Scientist: The target is bacterial large ribosomal subunit protein uL24: MKLKKGDLVEVIAGKDKGKQGAILKIDRKKDRVTVEKINIVKKHIKRSEGQVGEIREIEAALHISNVMIVDPKSGKPTRIGYKFLEDGKKVRVAKSSGEELG

The starting nanobody, numbered sequentially along the chain, is: QVQLVESGGGLVQPGGSLRLSCAASGFDIYYYNMYWVRQAPGKGPEWLSHMIPVYGTTKYTDSVKGRFTISRDNAKNTLYLQMNSLKPDDTAVYYCVAKGGSYSDEEYWGQGTQVTVSS

Predicted complex (target, then binder):
């Protein structure tokens, strides 16, 4: 998976299409990501045993096919490319601008 | 309900400064493409400045680069435009605009604030 925690992504399909947010969590086994303020669901949260639970709004995971990286320079969805630095280190770049993604 | 309210416009002499504010409600400006746009009488809209969601990367058109500064205060949900070295050609109505991502059709405009630069 090319995506990393902290990447800005845009949702490209489904109910949150066009919304942008930073990746909070990545599930590499299921190819899913949790994105800040996106795909909000209500969840019953239990505290310790014997305590009253609560309902929270939390980010549910999205499949990576539903998001694209956003170019930090242009602000538009783009594809992830790679380049090699002079020391041989491989780094991710936004293909649209060549800007490093970190 | 989404609302953008600009303020801080007025009459100023050439070479002067103004700071525009855009108070947003109904959404979090941190996650939106935020713009300043101006429209002078008899001219089309000119998109002056853009702040990219999250990262806060700023972009400017050449006519204002070096003189105007876009910024935001996320705690107040407010966008700013600091305008320095004002010229008569800067006379226009100034609008705050919020847009979603490239796949969104969300586009919200404020009512605008008048800036007049004259001796």
């Amino acid at each position: 998976m090319k995506l990393k925690k902290g990447d800005l992504v845009e949702v490209i399909a489904g109910k949150d299409k066009g919304k942008q947010g930073a990746i909070l969590k990545i599930d590499r086994k299921k190819d899913r990501v949790t994105v800040e303020k996106i795909n909000i669901v209500k969840k019953h949260i239990k505290r310790s045993e014997g305590q009253v639970g609560e309902i929270r709004e939390i980010e549910a995971a999205l499949h990576i096919s539903n998001v694209m990286i956003v170019d930090p320079k242009s602000g538009k969805p783009t594809r992830i490319g790679y380049k090699f630095l002079e020391d041989g280190k491989k780094v991710r770049v936004a293909k649209s601008s060549g800007e490093e993604l970190g | 309900q989404v609302q953008l309210v600009e303020s801080g416009g007025g009459l100023v002499q050439p070479g002067g400064s103004l700071r525009l504010s855009c108070a947003a409600s109904g959404f979090d400006i941190y996650y939106y493409n935020m713009y300043w746009v101006r429209q002078a009488p008899g001219k089309g809209p000119e998109w002056l400045s853009h702040m990219i969601p999250v990262y806060g990367t700023t972009k400017y058109t050449d006519s204002v680069k070096g003189r105007f500064t876009i910024s935001r205060d996320n705690a107040k949900n407010t966008l700013y435009l600091q305008m320095n070295s004002l010229k008569p050609d800067d006379t226009a109505v100034y609008y705050c605009v919020a847009k979603g991502g490239s796949y969104s059709d969300e586009e919200y405009w404020g009512q605008g604030t008048q800036v007049t630069v004259s001796s």

Colleague: All structures and binding effects here are predictions from computer-generated interfaces, not measurements.

Scientist: Would the binder bind better or worse after Gly101Leu and Tyr103Asp?

Colleague: Far worse, by prediction. In the parent sequence, these CDR3 residues make backbone hydrogen bonds, Gly101 to target Gly18 and Tyr103 to target Glu10. Tyr103 also packs against the target's Glu10, Ile12, Lys17 and Pro77. The candidate has no reliable pose, perhaps because leucine crowds the loop while aspartate brings negative charge near Glu10.

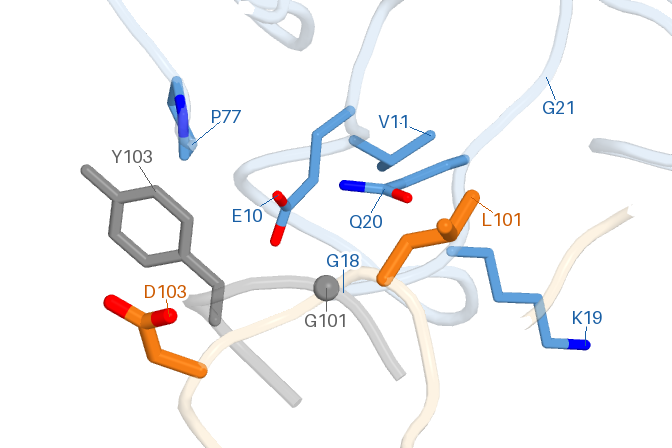
Gly101Leu and Tyr103Asp overlaid on the parent's pose near Glu10 and Gly18, with old side chains gray, new ones orange and target residues blue. Here and below, any dashes link polar atoms that lie close in one sampled model; only those that persist from model to model count as bonds in the text.

Scientist: Do Pro53Gly and Tyr103Phe favor or disfavor binding?

Colleague: They strongly disfavor predicted binding. Pro53 in CDR2 only grazes target Leu8 and Gln20, and phenylalanine keeps the ring at 103, yet no clear placement emerges. The contacts don't explain this, though losing proline could loosen CDR2.

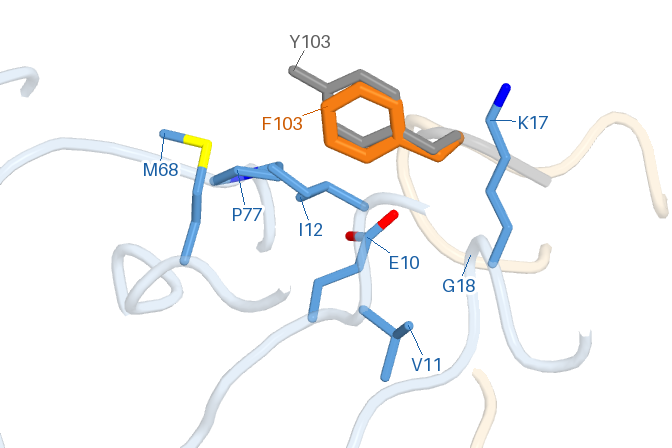
Tyr103Phe with target Glu10, Ile12, Lys17 and Pro77.

Scientist: Any binding benefit from Thr57Ala and Tyr103Ser?

Colleague: None, they are a large predicted liability. Alanine lacks the hydroxyl of CDR2's Thr57, which hydrogen-bonds to the backbone of target Pro72. Serine is probably too small to cover target Ile12 and Pro77 as tyrosine does. The resulting pose is uncertain.

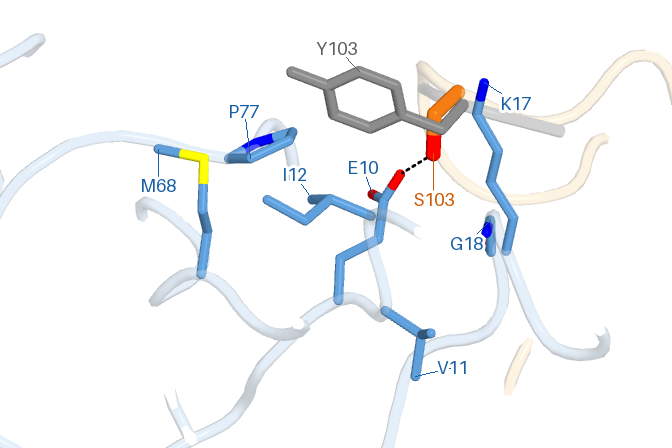
Tyr103Ser with target Glu10, Ile12, Lys17 and Pro77.

Scientist: What's the binding verdict on Gly100Asn and Gly101Asn?

Colleague: Unfavorable: much weaker predicted binding. In CDR3, Gly100 brushes target Gly18, while Gly101 pairs with it backbone to backbone. Glycine allows close approach and unusual backbone angles, which at least one position may need. The new contacts can't be assigned confidently.

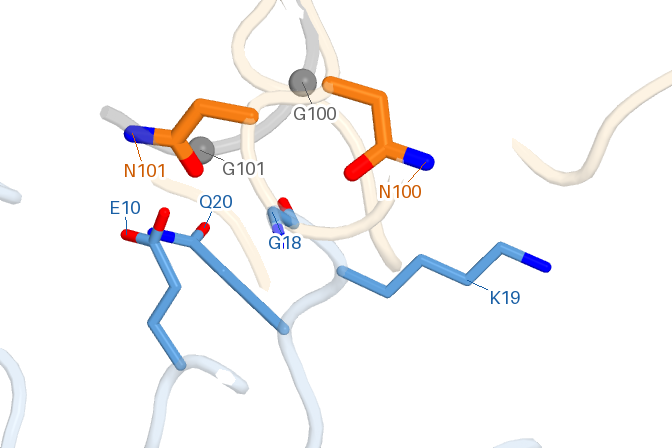
Gly100Asn and Gly101Asn overlaid on the parent's pose near target Gly18 and Lys19.

Scientist: Verdict on Ile52Phe and Gly101Asp?

Colleague: Highly detrimental in the model, with no dependable pose. Ile52 in CDR2 rests on the target loop of Lys73, Ser74 and Gly75, where a rigid ring might fit poorly. Aspartate at 101 could also disturb the bond to target Gly18, so either mutation may be responsible.

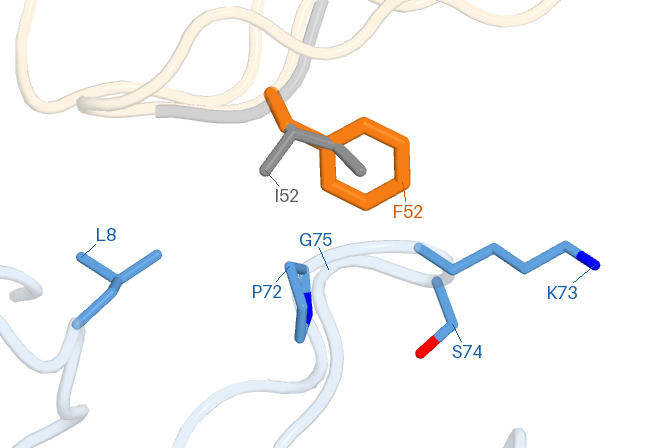
Ile52Phe overlaid on the parent's pose near target Lys73, Ser74 and Gly75.

Scientist: How does the candidate with Tyr55Lys and Gly100Asp fare against the parent sequence?

Colleague: It is predicted to fare far worse. Tyr55 in CDR2 hydrogen-bonds to target Leu8's backbone and packs against Leu8 and Pro72. Lysine gives up that flat surface, while aspartate at 100 could be costly to shield from water. Without a trustworthy pose, those remain guesses.

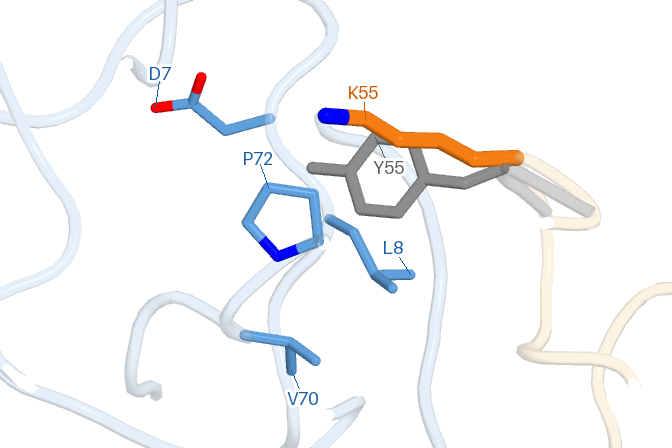
Tyr55Lys overlaid on the parent's pose near target Leu8 and Pro72.

Scientist: Would binding be better or worse after Asn33Arg and Tyr55Ala?

Colleague: Much worse, the prediction says, and the placement is unresolved. Asn33 in CDR1 has only a glancing contact with target Gln20, and arginine needs considerably more room. Alanine at 55 has neither the reach nor a side-chain donor to engage the target backbone.

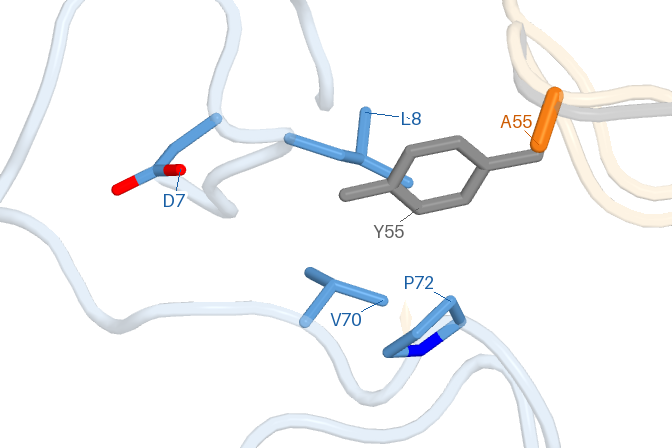
Tyr55Ala overlaid on the parent's pose near target Leu8 and Pro72.

Scientist: Do Pro53Gly and Gly100Leu favor or disfavor binding?

Colleague: They disfavor predicted binding, though less severely than the earlier pairs. Both original residues sit at the margin, Pro53 by target Leu8 and Gln20, and Gly100 by target Gly18. No convincing pose results, and such light contacts don't explain why. Extra flexibility in CDR2 is again possible.

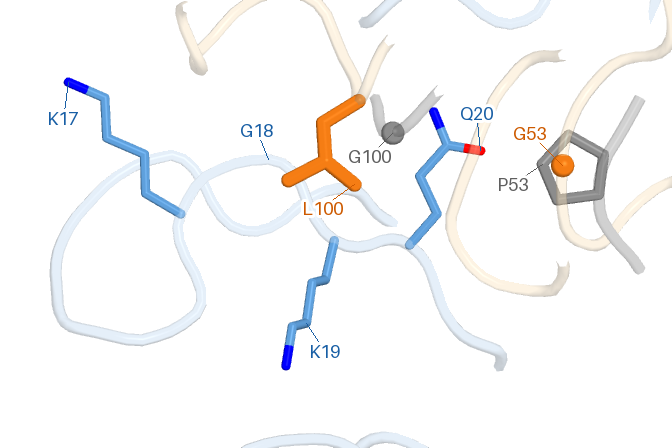
Pro53Gly and Gly100Leu with target Gly18, Lys19 and Gln20.

Scientist: Any benefit from Gly101Thr and Ser102Tyr?

Colleague: No, a heavy predicted penalty. Ser102 in CDR3 bonds through its backbone to target Glu10 and nestles against target Pro77. Branched threonine followed by bulky tyrosine may keep the loop from lying close enough, though the new arrangement is unclear.

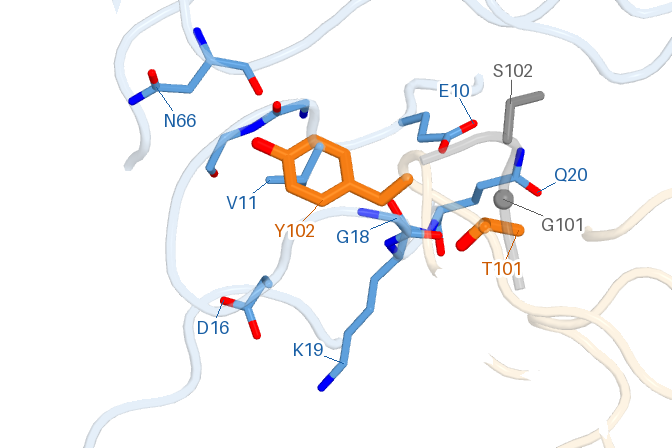
Gly101Thr and Ser102Tyr overlaid on the parent's pose near target Glu10 and Gly18.

Scientist: What's the binding verdict on Tyr31Ser and Tyr55Asn?

Colleague: Unfavorable: far weaker computed binding. Tyr31 in CDR1 lies against target Gly21, Glu36 and Lys37 and hydrogen-bonds to Glu36. Both replacements are polar but short, so they probably cannot span the distances the tyrosines do. The binder finds no well-defined position.

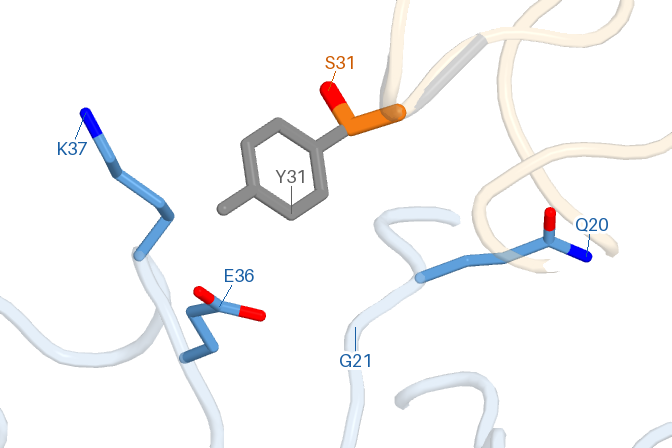
Tyr31Ser overlaid on the parent's pose near target Gly21, Glu36 and Lys37.

Scientist: Verdict on Gly101Gln and Ser102Gln?

Colleague: Very detrimental, as modelled, with an unreliable pose. Glutamine can form hydrogen bonds, but the existing ones to target Gly18 and Glu10 come from the binder's backbone. Longer side chains may simply get in the way.

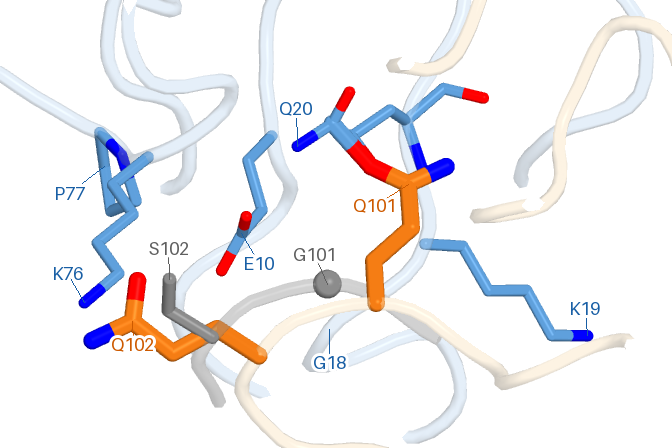
Gly101Gln and Ser102Gln with target Glu10, Gly18 and Pro77.

Scientist: How does the candidate with Lys59Arg and Gly101Tyr compare with the parent sequence?

Colleague: It is expected to fare far worse, and can't be placed confidently. Lys59 in CDR2 only skims target Lys73 and Ser74, and arginine preserves its charge. I suspect the large ring at 101, beside target Gly18, though the pair doesn't isolate it.

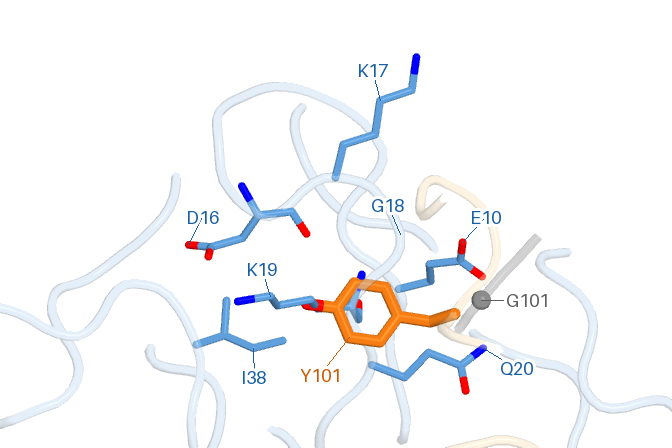
Gly101Tyr overlaid on the parent's pose near target Gly18, Lys19 and Gln20.

Scientist: Would the binder bind better or worse after Thr57Val and Gly100Leu?

Colleague: Better, by prediction, so this becomes the parent sequence. Leu100 packs against target Gly18 and Lys19, plausibly using the nonpolar stem of that lysine. Val57 gives up threonine's hydrogen bond and only grazes target Pro72.

Elsewhere, binder Tyr30 gains packing on target Lys37. Binder Tyr31 leaves target Glu36, picking up Lys19 and a hydrogen bond to Lys37's backbone, while binder Tyr55 loses its bond to target Leu8. The added packing may outweigh the lost bonds, but neither mutation earns sole credit. Leu100 also appeared in the losing pair with Pro53Gly, so its partner matters.

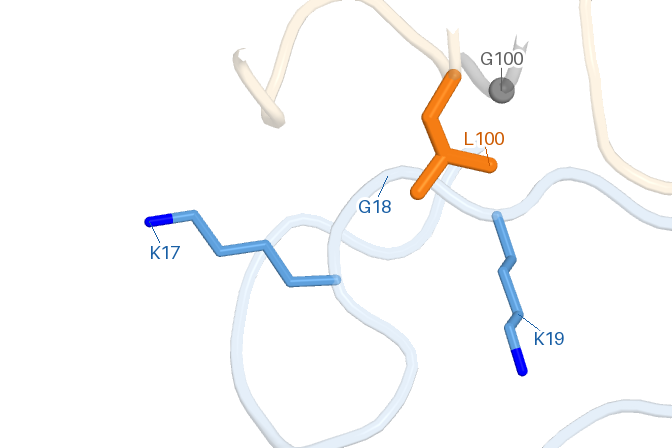
Gly100Leu with target Lys17, Gly18 and Lys19.

Scientist: Do Tyr31Asp and Gly101Tyr favor or disfavor binding?

Colleague: They greatly disfavor it in the prediction, leaving no credible pose. Aspartate might seem suited to target Lys19 and Lys37, but it cannot reproduce Tyr31's broad packing against them. Tyrosine at 101 again threatens the close approach to target Gly18.

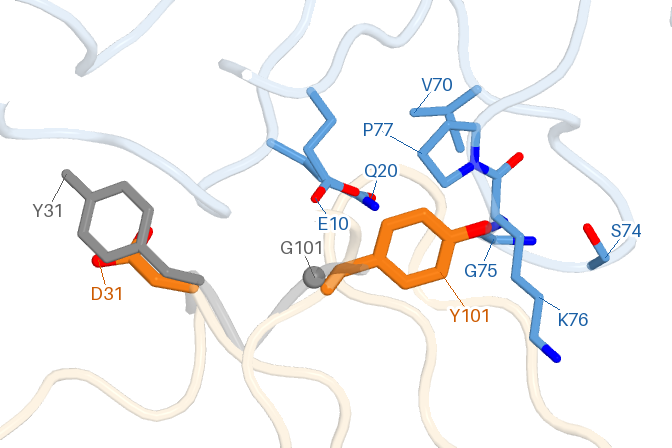
Tyr31Asp and Gly101Tyr overlaid on the parent's pose, with target Glu10, Gln20 and Pro77.

Scientist: Any binding benefit from Tyr55Gln and Tyr103Lys?

Colleague: None, the predicted loss is large. Tyr55 now hydrogen-bonds to target Gly6's backbone and packs on Ala22, while Tyr103 also covers target Met68. Lysine could complement target Glu10, but probably suits the Ile12, Met68 and Pro77 patch poorly, and glutamine may be too short. The new contacts are uncertain.

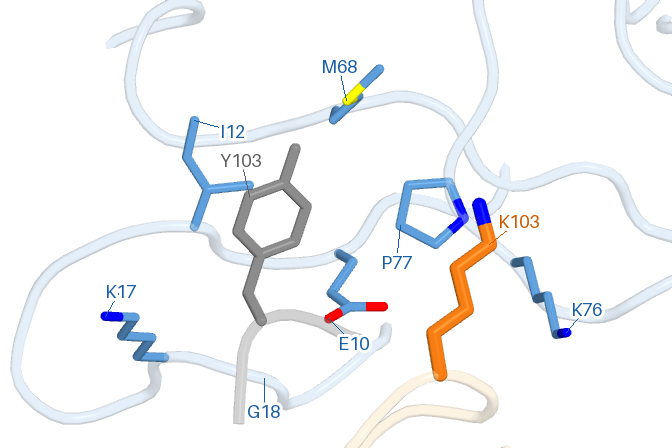
Tyr103Lys overlaid on the parent's pose near target Glu10, Ile12, Met68 and Pro77.

Scientist: What's the binding verdict on Ile52Met and Tyr55Arg?

Colleague: Favorable: stronger predicted binding, and both mutations join the parent sequence. Met52 keeps isoleucine's packing on target Ser74 and Gly75. Arg55 keeps the bond to target Gly6's backbone but drops the Ala22 contact, so a long hydrogen-bond donor can apparently stand in for the ring.

Binder Lys59 gains a bond to target Lys73's backbone, while binder Tyr103 stops packing on target Glu10. Flexible methionine might help CDR2 settle, but the two mutations' contributions can't be separated.

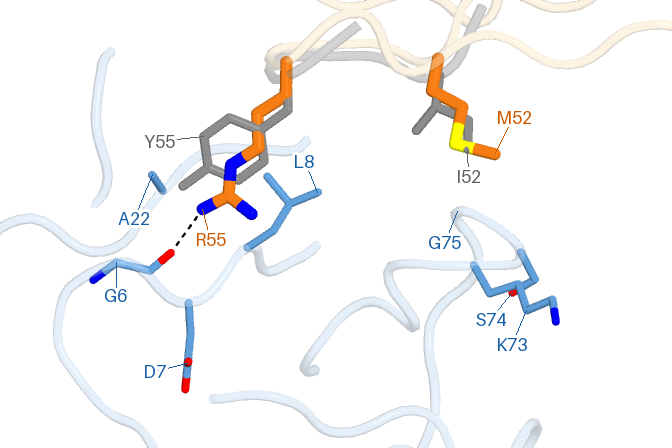
Ile52Met and Tyr55Arg with target Gly6, Ala22, Ser74 and Gly75.

Scientist: Verdict on Val54Met and Lys59Arg?

Colleague: Sharply detrimental, by computation. Val54 in CDR2 fits against target Leu8 and Gln20, where methionine may be too long. Arginine could alter the geometry of Lys59's bond to target Lys73. Both swaps look conservative, yet the binder loses its well-defined pose.

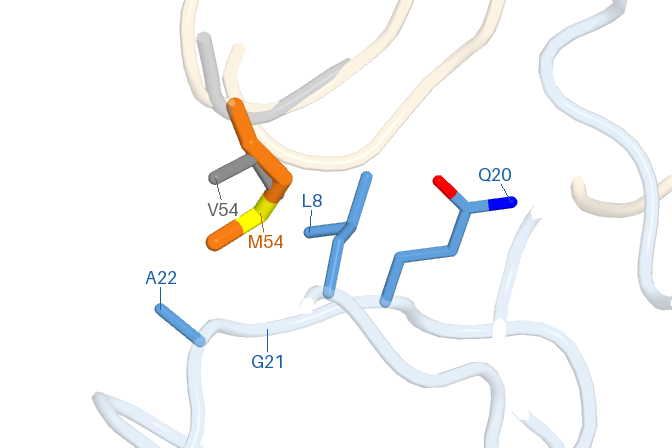
Val54Met overlaid on the parent's pose near target Leu8 and Gln20.

Scientist: How does the candidate with Tyr103Asp and Ser104Asn fare against the parent sequence?

Colleague: Far worse in the model. Tyr103 covers target Ile12, Lys17, Met68 and Pro77, whereas neighboring Ser104 only brushes Lys17 and Gly18. Neither replacement holds a consistent contact, the binder shifts, and its Gly101 loses the bond to target Gly18. This suggests that the ring helps seat CDR3.

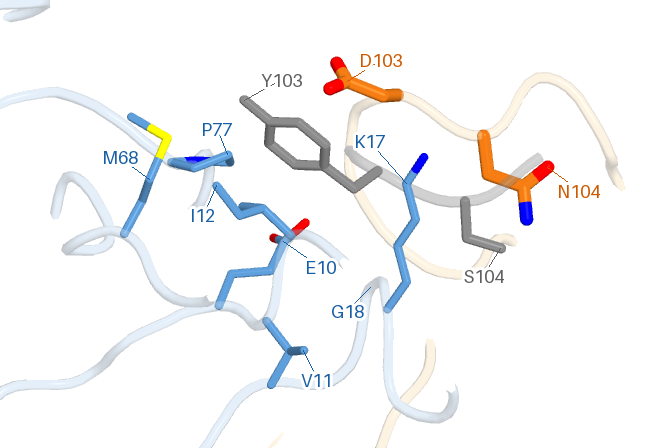
Tyr103Asp and Ser104Asn with target Glu10, Ile12, Lys17 and Pro77.

Scientist: Which design comes out best overall?

Colleague: The one carrying Ile52Met, Tyr55Arg, Thr57Val and Gly100Leu. It has a confidently modelled interface and is predicted to bind far better than the start. Its sequence is: QVQLVESGGGLVQPGGSLRLSCAASGFDIYYYNMYWVRQAPGKGPEWLSHMMPVRGVTKYTDSVKGRFTISRDNAKNTLYLQMNSLKPDDTAVYYCVAKLGSYSDEEYWGQGTQVTVSS

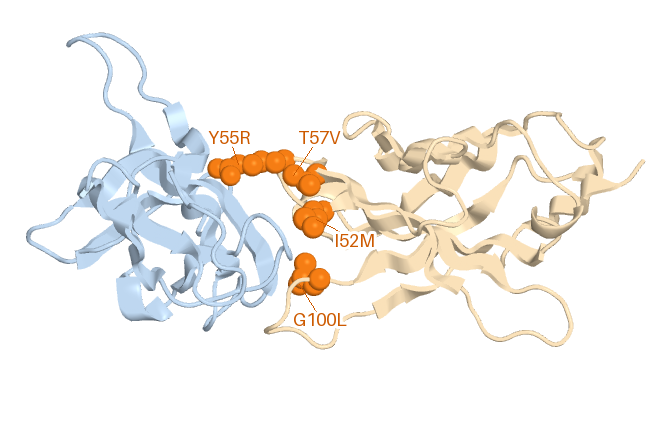
The whole final complex, with the target pale blue, the binder pale orange and side chains that differ from the start as orange spheres.

Scientist: What does this target want from a binder?

Colleague: The predictions favor a CDR3 whose backbone lies close against target Gly18 and Glu10. That points to glycine at 101, a small residue at 102, and tyrosine at 103 over target Ile12, Lys17, Met68 and Pro77. Position 100 accommodates nonpolar leucine against target Gly18 and Lys19, favored together with Val57.

In CDR1, they favor tyrosines at 30 and 31 packing on target Lys37, with Tyr31 also covering Lys19. In CDR2, they favor an aliphatic chain such as Met52 on target Ser74 and Gly75, and compact Val54 on Leu8 and Gln20. Long donors, Arg55 and Lys59, reach the backbone of target Gly6 and Lys73.

Since every candidate changes two residues, the warnings for single positions are inferences. The predictions argue against any side chain at 101, bulk at 102, replacing Tyr103 or Pro53, shortening residues 31 or 55, and assuming that a conservative swap such as Lys59Arg is harmless.